# Side-chain swaps in a minibinder against a metallo-beta-lactamase domain-containing protein

The starting design is a 66-residue minibinder that lays several strands and a long loop against a metallo-beta-lactamase domain-containing protein.

Target sequence: MEIRRFLNDNAAQSNCYVISYENDCYIVDPGEEKMTQVIDYIKDNSLNLLAILLTHGHWDHILGIPSVLEYKKVPIYISEGGYEFLFNPELSLLAWREGEFELSSDAQIITLKENDKLGKNGKVTEENVNNGLFNFEIIETPGHSRGDICYYDKANKVLISGDTMFAGTYGRVDLPTSDPIQMGKSLKKLLALDEDVKVYPGHSFDTTIGVEKRYY

Starting design: MRLPVAPAGTEDDPDARPVEVPLESVLILEVLDQLDDDLVTARVRYTDPDGVEYEGMAIVRVGPDQ

The predicted pose of the binder on its target:
Amino acid sequence: MEIRRFLNDNAAQSNCYVISYENDCYIVDPGEEKMTQVIDYIKDNSLNLLAILLTHGHWDHILGIPSVLEYKKVPIYISEGGYEFLFNPELSLLAWREGEFELSSDAQIITLKENDKLGKNGKVTEENVNNGLFNFEIIETPGHSRGDICYYDKANKVLISGDTMFAGTYGRVDLPTSDPIQMGKSLKKLLALDEDVKVYPGHSFDTTIGVEKRYY
Amino acid sequence: MRLPVAPAGTEDDPDARPVEVPLESVLILEVLDQLDDDLVTARVRYTDPDGVEYEGMAIVRVGPDQ
């Protein structure tokens, strides 16, 4: 498994990730209007895009979805609590920004909840138990928004934390749908993971659970 | 030791983020939630280097070793 960080060209300077294994990949949080750098990387490495993964529905993590879908029609994964953010600019905070965002009516959106597992062929079921190389378990982590989730791969020691846990800090909790009490519970849940789990946040640099435990 | 604190009243600042402050500069005003025996979510007060006081939210370890 390889994880490549791209800095989204937006005012919030959010992170996009390309998660690849062999020739398959996911895009996480495509947050710039034209995803040219990410799409060029995918093409240059002959990667097969499987899906878009969203950590939450704020504008700086979703803005590039139409650009990615123009390149290749793939499913969009988002939490049940994050779903309406894709259609409501007051929730995504796009109403406070310049930029346009609209999903076509035929976009395939698939919702995720706590303990869902996601693999190469989509959600893991009894029929897909050997779905293999992308085996993310969904952790609901409300606090920054009501719809925040993390993508956790226990075998590869990877956590895609979105705007819940950052290096040396955590996401702001003073926005619409934020809840600081839920943020505390969510962070405690993540701190219980193995110390060598590498954390790839929605902003700034990667860290580990072991490093972050020292702040608590 | 430094403590991340989510400042209160930054809703209209799009670039606002939690700040790291010295743990000794933090005063617990109210415990909002008990996360385990000695870990709480709390409303806190902290002071910047210029002596200005702020309020915010933090996850704070409390207990007999404090």

Binder L32, D33, L35, M57 and I59 gather around the target helix spanning P180 to K188. Binder P4 and the loop from T10 to P18 follow target loop residues T169 to D174, while binder M1 and R61 reach target Y215 and Y216, respectively. All structures and effects on binding here are computed, and are presumably sensible estimates rather than measurements.

(1) R2→M/P14→R/A16→E comes out about level with the start in the prediction. These positions only graze the target. Binder M2 has no stable partner, R14 and E16 brush target R172, and binder E11 loses a backbone hydrogen bond to target D174. This fringe seems tolerant of charge changes, and the start remains the current lead.

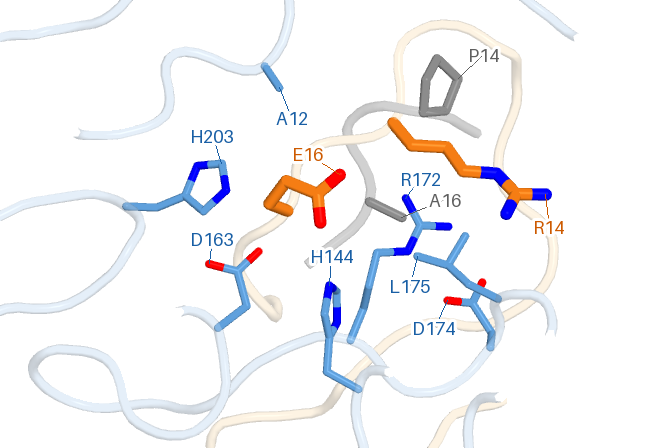
P14→R/A16→E near target R172, D174 and L175, with old side chains in gray, new ones in orange and target residues in blue. These views use one predicted model apiece and draw its polar contacts as dashes; the discussion ignores those that don't recur across predictions.

(2) T41→S is strongly disfavored by the calculation. Binder T41, on strand 4, lightly touches target P180, I181 and G184, and the serine design cannot be placed reliably. Only a methyl group is removed, so threonine's branched shape may support the strand or its fit against the helix.

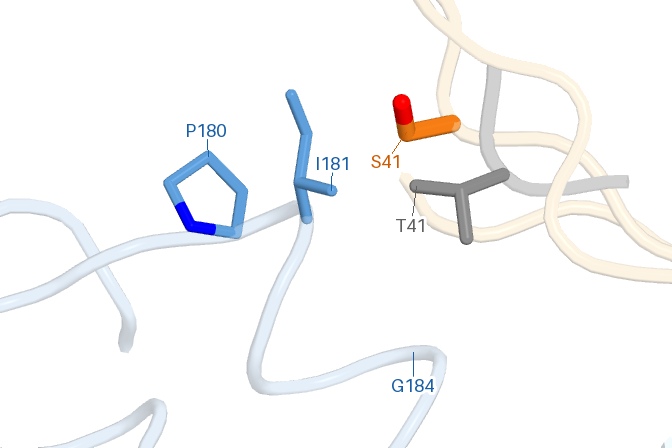
T41→S beside target P180, I181 and G184.

(3) D33→A is predicted to bind much more weakly. Binder D33, on strand 3, rests against target I181 and forms a salt bridge with target K185. Alanine cannot pair with the lysine, which plausibly explains why no dependable binding position emerges.

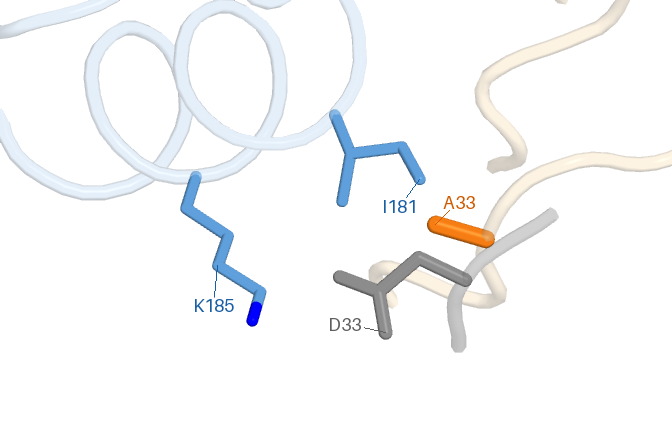
D33→A beside target I181 and K185.

(4) L35→D/L39→M/T41→S comes out behind in the prediction. Binder L35 covers target G184 and K185 and has a backbone hydrogen bond to K188, while binder L39 skims target Y216. The new placement is uncertain. Aspartate may suit the leucine's site poorly, but T41→S alone produces a larger setback, so the other swaps cannot be blamed individually.

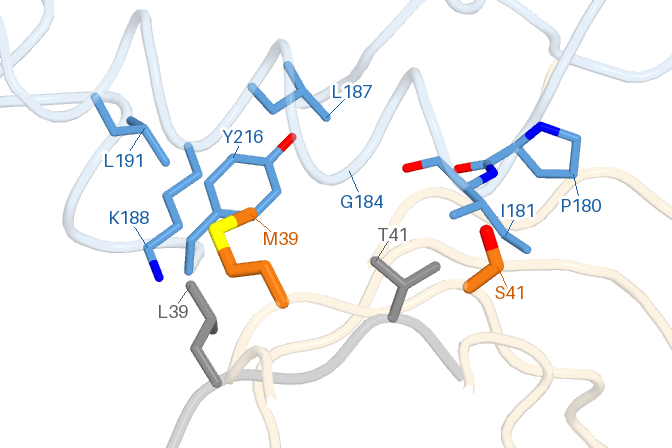
L39→M/T41→S with target P180, I181, G184 and Y216.

(5) The calculation disfavors T10→S/D33→E/A58→P. In the current lead, T10 hydrogen-bonds to target R172 and D174, and A58 grazes target Y170. Glutamate keeps the charge at binder position 33 but lengthens its reach, and proline removes a backbone hydrogen-bond donor from strand 5. Any of the swaps could contribute, and the modelled complex is too uncertain to separate them.

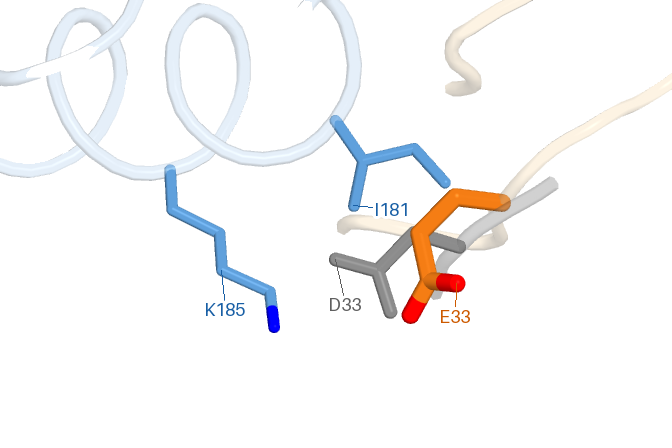
D33→E beside target I181 and K185.

(6) A16→V/D33→A/A58→L is predicted to bind more weakly. Two alanines in slight contact with target R172 and Y170 become bulkier, the acidic partner of target K185 disappears, and no clear pose results. D33→A could account for the loss, although it costs more on its own.

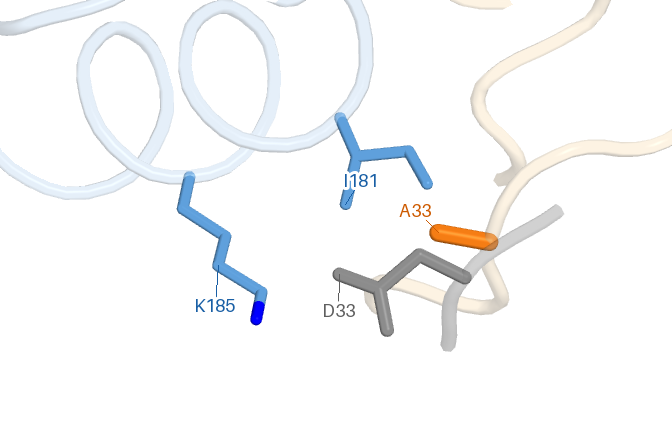
D33→A with target I181 and K185.

(7) R61→F falls behind in the prediction. Binder R61, on strand 5, hydrogen-bonds to the backbone of target Y216. A phenylalanine side chain cannot do this, and the design has no reliable placement, suggesting that an aromatic ring is a poor substitute for a flexible, basic side chain here.

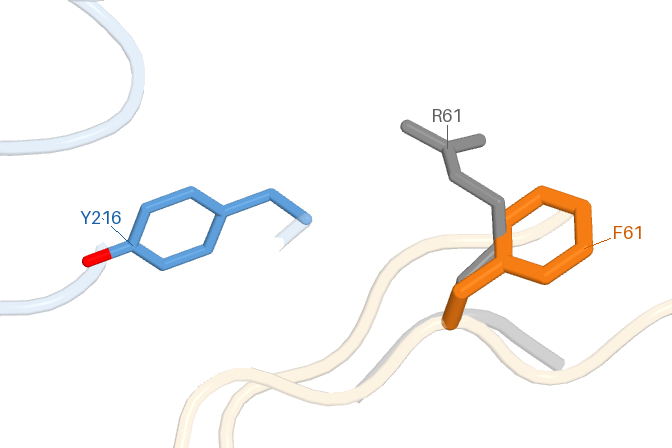
R61→F near target Y216, overlaid on the earlier design's pose.

(8) I59→M leaves the prediction essentially unchanged. Methionine lies against target G184, L187 and Y216, as isoleucine does, so this nonpolar patch appears to accept either shape. The current lead keeps I59.

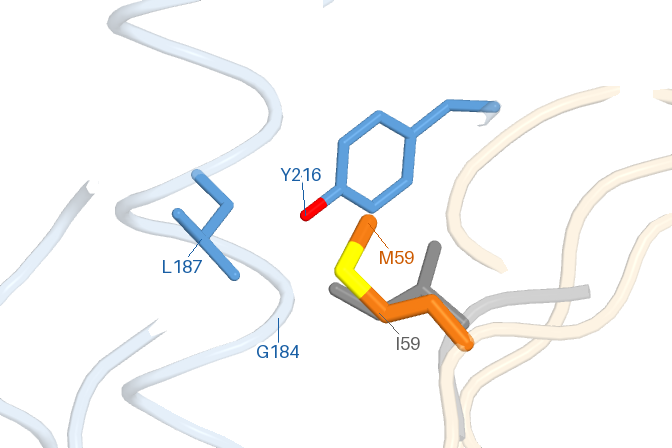
I59→M among target G184, L187 and Y216.

(9) L3→Y/A16→D/T41→E is heavily disfavored by the calculation. Binder L3 has no persistent target contact, A16 skims target R172, and T41 faces the target helix. A long, charged glutamate may fit badly near target P180 and I181, but the new pose is unresolved and the swap is not tested alone.

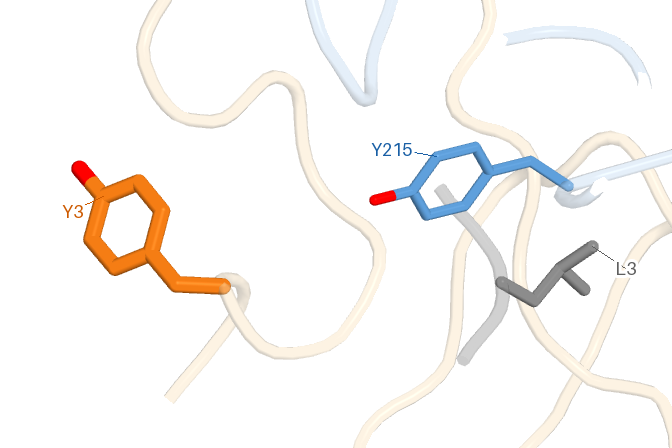
L3→Y near target Y215, overlaid on the earlier design's pose.

(10) Weaker binding is predicted for T10→A/E20→Q/T41→L. Alanine lacks the hydroxyl through which binder T10 bonds to target D174, glutamine removes a charge beside target G168 and T169, and leucine adds bulk facing the helix. With no trustworthy complex, the missing bond and crowding at position 41 both remain possible causes.

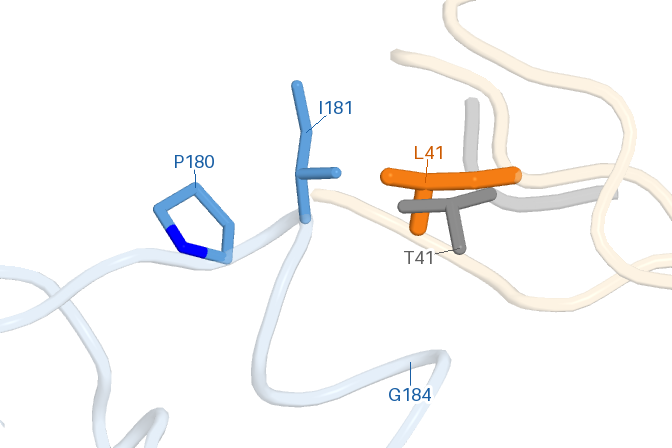
T41→L near target P180, I181 and G184, overlaid on the earlier design's pose.

(11) D33→G comes out far behind in the prediction. Glycine removes the side chain that meets target I181 and K185, may loosen strand 3, and leaves the binder's position in doubt. Together with D33→A, this suggests that the aspartate is an anchor.

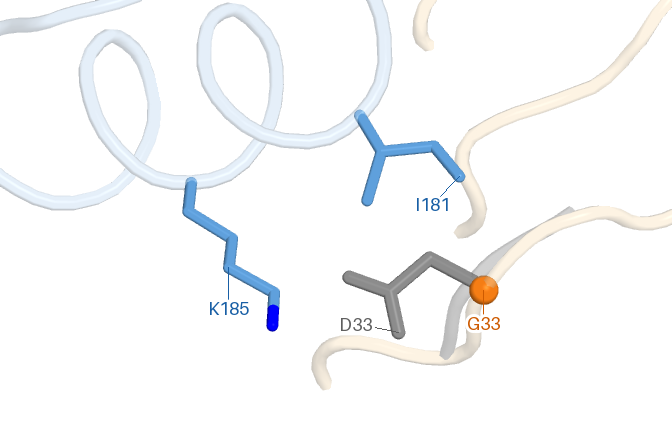
D33→G near target I181 and K185, overlaid on the earlier design's pose.

(12) The calculation strongly disfavors A6→I/S25→D/T41→S. Binder A6 brushes target Y170 and V173, while binder S25 sits in a loop without lasting target contact. No convincing pose is found. The result resembles that of T41→S alone and says little about the other swaps.

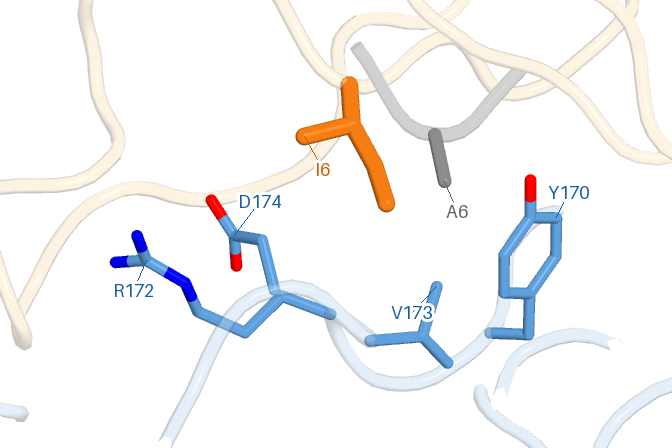
A6→I beside target Y170, R172, V173 and D174.

(13) R61→K comes out ahead in the prediction. Lysine lies against target Y216 instead of hydrogen-bonding to its backbone, and the binder shifts. Binder M1 gains contact with target Y170 and Y216, and binder R2 pairs backbone to backbone with target G168. In exchange, binder P4 leaves target T169, and the backbone bonds from P4 and T10 to target Y170 and R172, respectively, are lost. The benefit may come from this wider rearrangement. This design becomes the current lead.

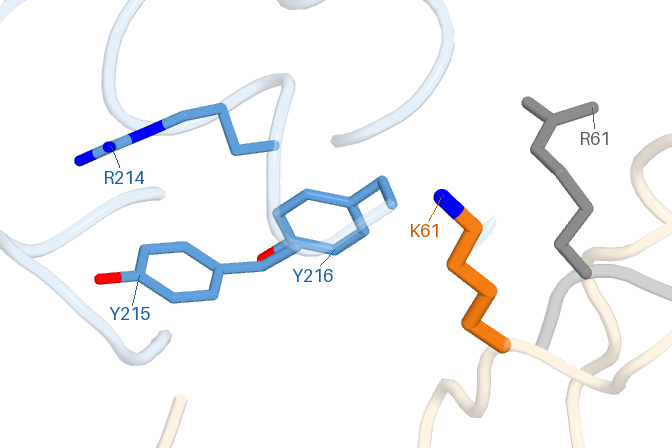
R61→K beside target R214, Y215 and Y216.

(14) Y54→R is predicted to bind far more weakly than the current lead. Neither residue at this strand 5 position holds a target contact, yet the pose moves. The new M1 and R2 contacts vanish, binder P4 returns to target T169, and binder T10 makes backbone bonds to target R172 and D174. These changes do not readily explain so large a loss; the tyrosine may support the binder's own fold.

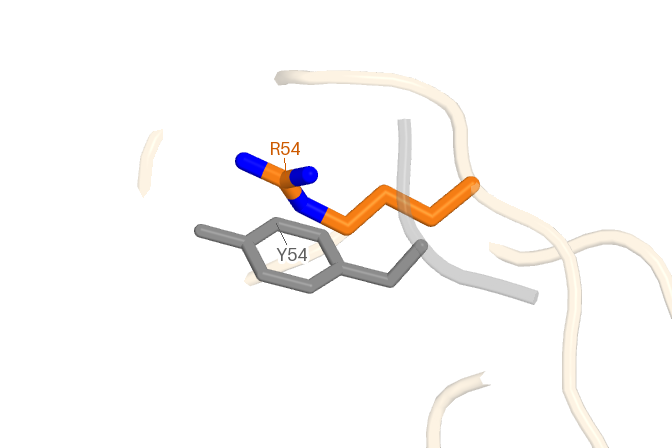
Y54→R on the binder, with no target residue close enough to be drawn.

(15) P4→V/M57→Y/K61→R is strongly favored by the calculation. Binder V4 keeps proline's contact with target Y170 but not R172, Y57 takes over from methionine against target P180, and R61 again bonds to the backbone of target Y216. As the pose shifts, binder A6 settles onto target Y170, T10 gains backbone bonds to target R172 and D174, and M1 releases target Y170, Y215 and Y216. Valine generally suits a strand better than proline does, and aromatic rings stack well on proline. Since position 61 simply reverts, the gain over the start belongs to V4 and Y57, in unknown shares. This design is carried forward as the current lead.

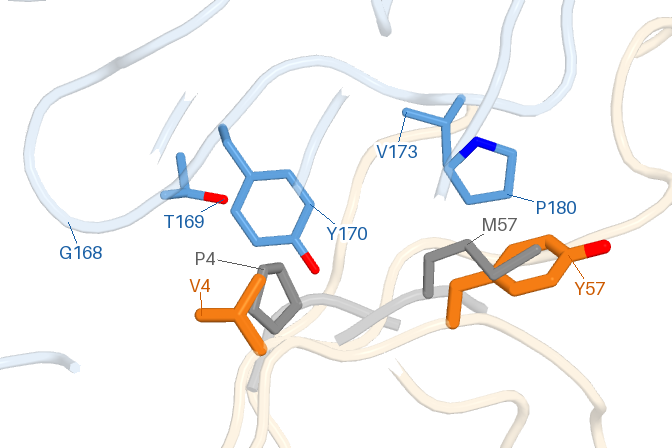
P4→V/M57→Y near target T169, Y170 and P180, with the old binder overlaid on the new pose.

(16) A8→K/P18→N/I59→F lands far behind in the prediction. Binder K8 loses alanine's faint contact with target D174, and N18 trades proline's packing against target G171 and R172 for a hydrogen bond to D174. Binder F59 keeps isoleucine's partners and adds target M183. The binder moves: M1 returns to the target tyrosines, V4 and A6 leave target Y170, and T10 loses its backbone bond to target R172. A looser loop or the larger ring could be responsible.

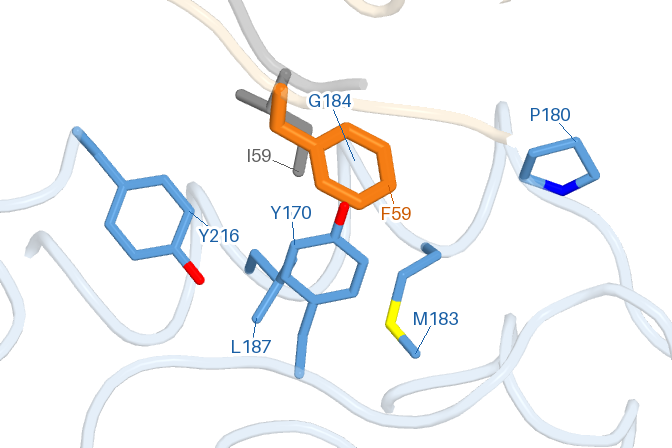
I59→F among target Y170, M183, G184, L187 and Y216.

(17) Much weaker binding is predicted for L39→F. On strand 4, phenylalanine presses against target Y216, which leucine only skims, and binder M1 regains the target tyrosines. However, binder V4 and A6 again lose target Y170, and T10 loses its backbone bond to target R172. The extra local packing apparently comes at the expense of more useful contacts elsewhere.

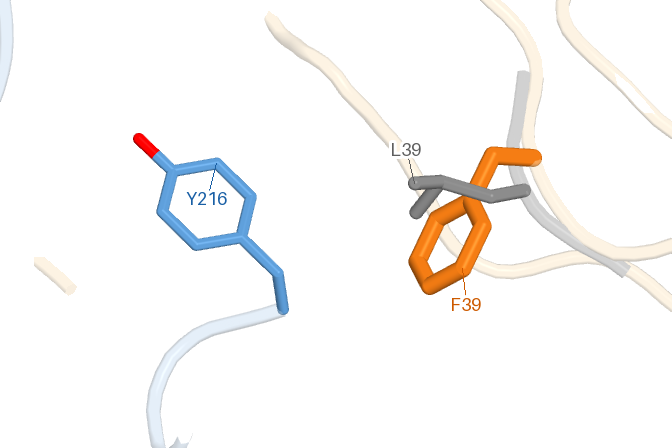
L39→F beside target Y216.

The best design overall is design 15, which differs from the start by P4→V/M57→Y. It is predicted to bind much more tightly, and its interface is modelled with confidence.

Final sequence: MRLVVAPAGTEDDPDARPVEVPLESVLILEVLDQLDDDLVTARVRYTDPDGVEYEGYAIVRVGPDQ

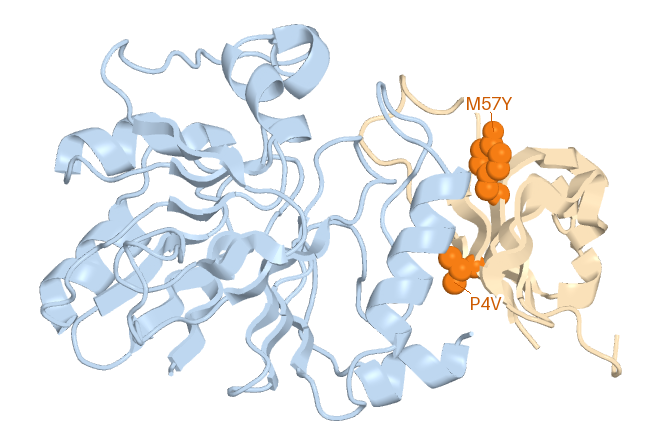
The final complex, with the target in pale blue, the binder in pale orange and side chains that differ from the start as orange spheres.

Along the target helix, the predictions favor a binder with aspartate at 33 to pair with target K185, threonine at 41, and a medium-sized nonpolar residue, isoleucine or methionine, at 59. The preferred design also keeps leucines at 32 and 35 over target I181, G184 and K185. It sets Y57 against target P180 and V4 against target Y170, two choices supported only as a pair. Binder A6, T10 and P18 follow the target loop, supplying compact packing and hydrogen bonds. At binder position 61, beside target Y216, a long basic side chain is preferred: lysine leads in the starting background, while arginine serves in the best design.

The predictions argue against trimming binder D33 or T41, placing phenylalanine at 39 or 61, or replacing Y54 with arginine. They favor preserving the fit across both helix and loop over adding local contacts, and they call for care even at positions that hardly meet the target.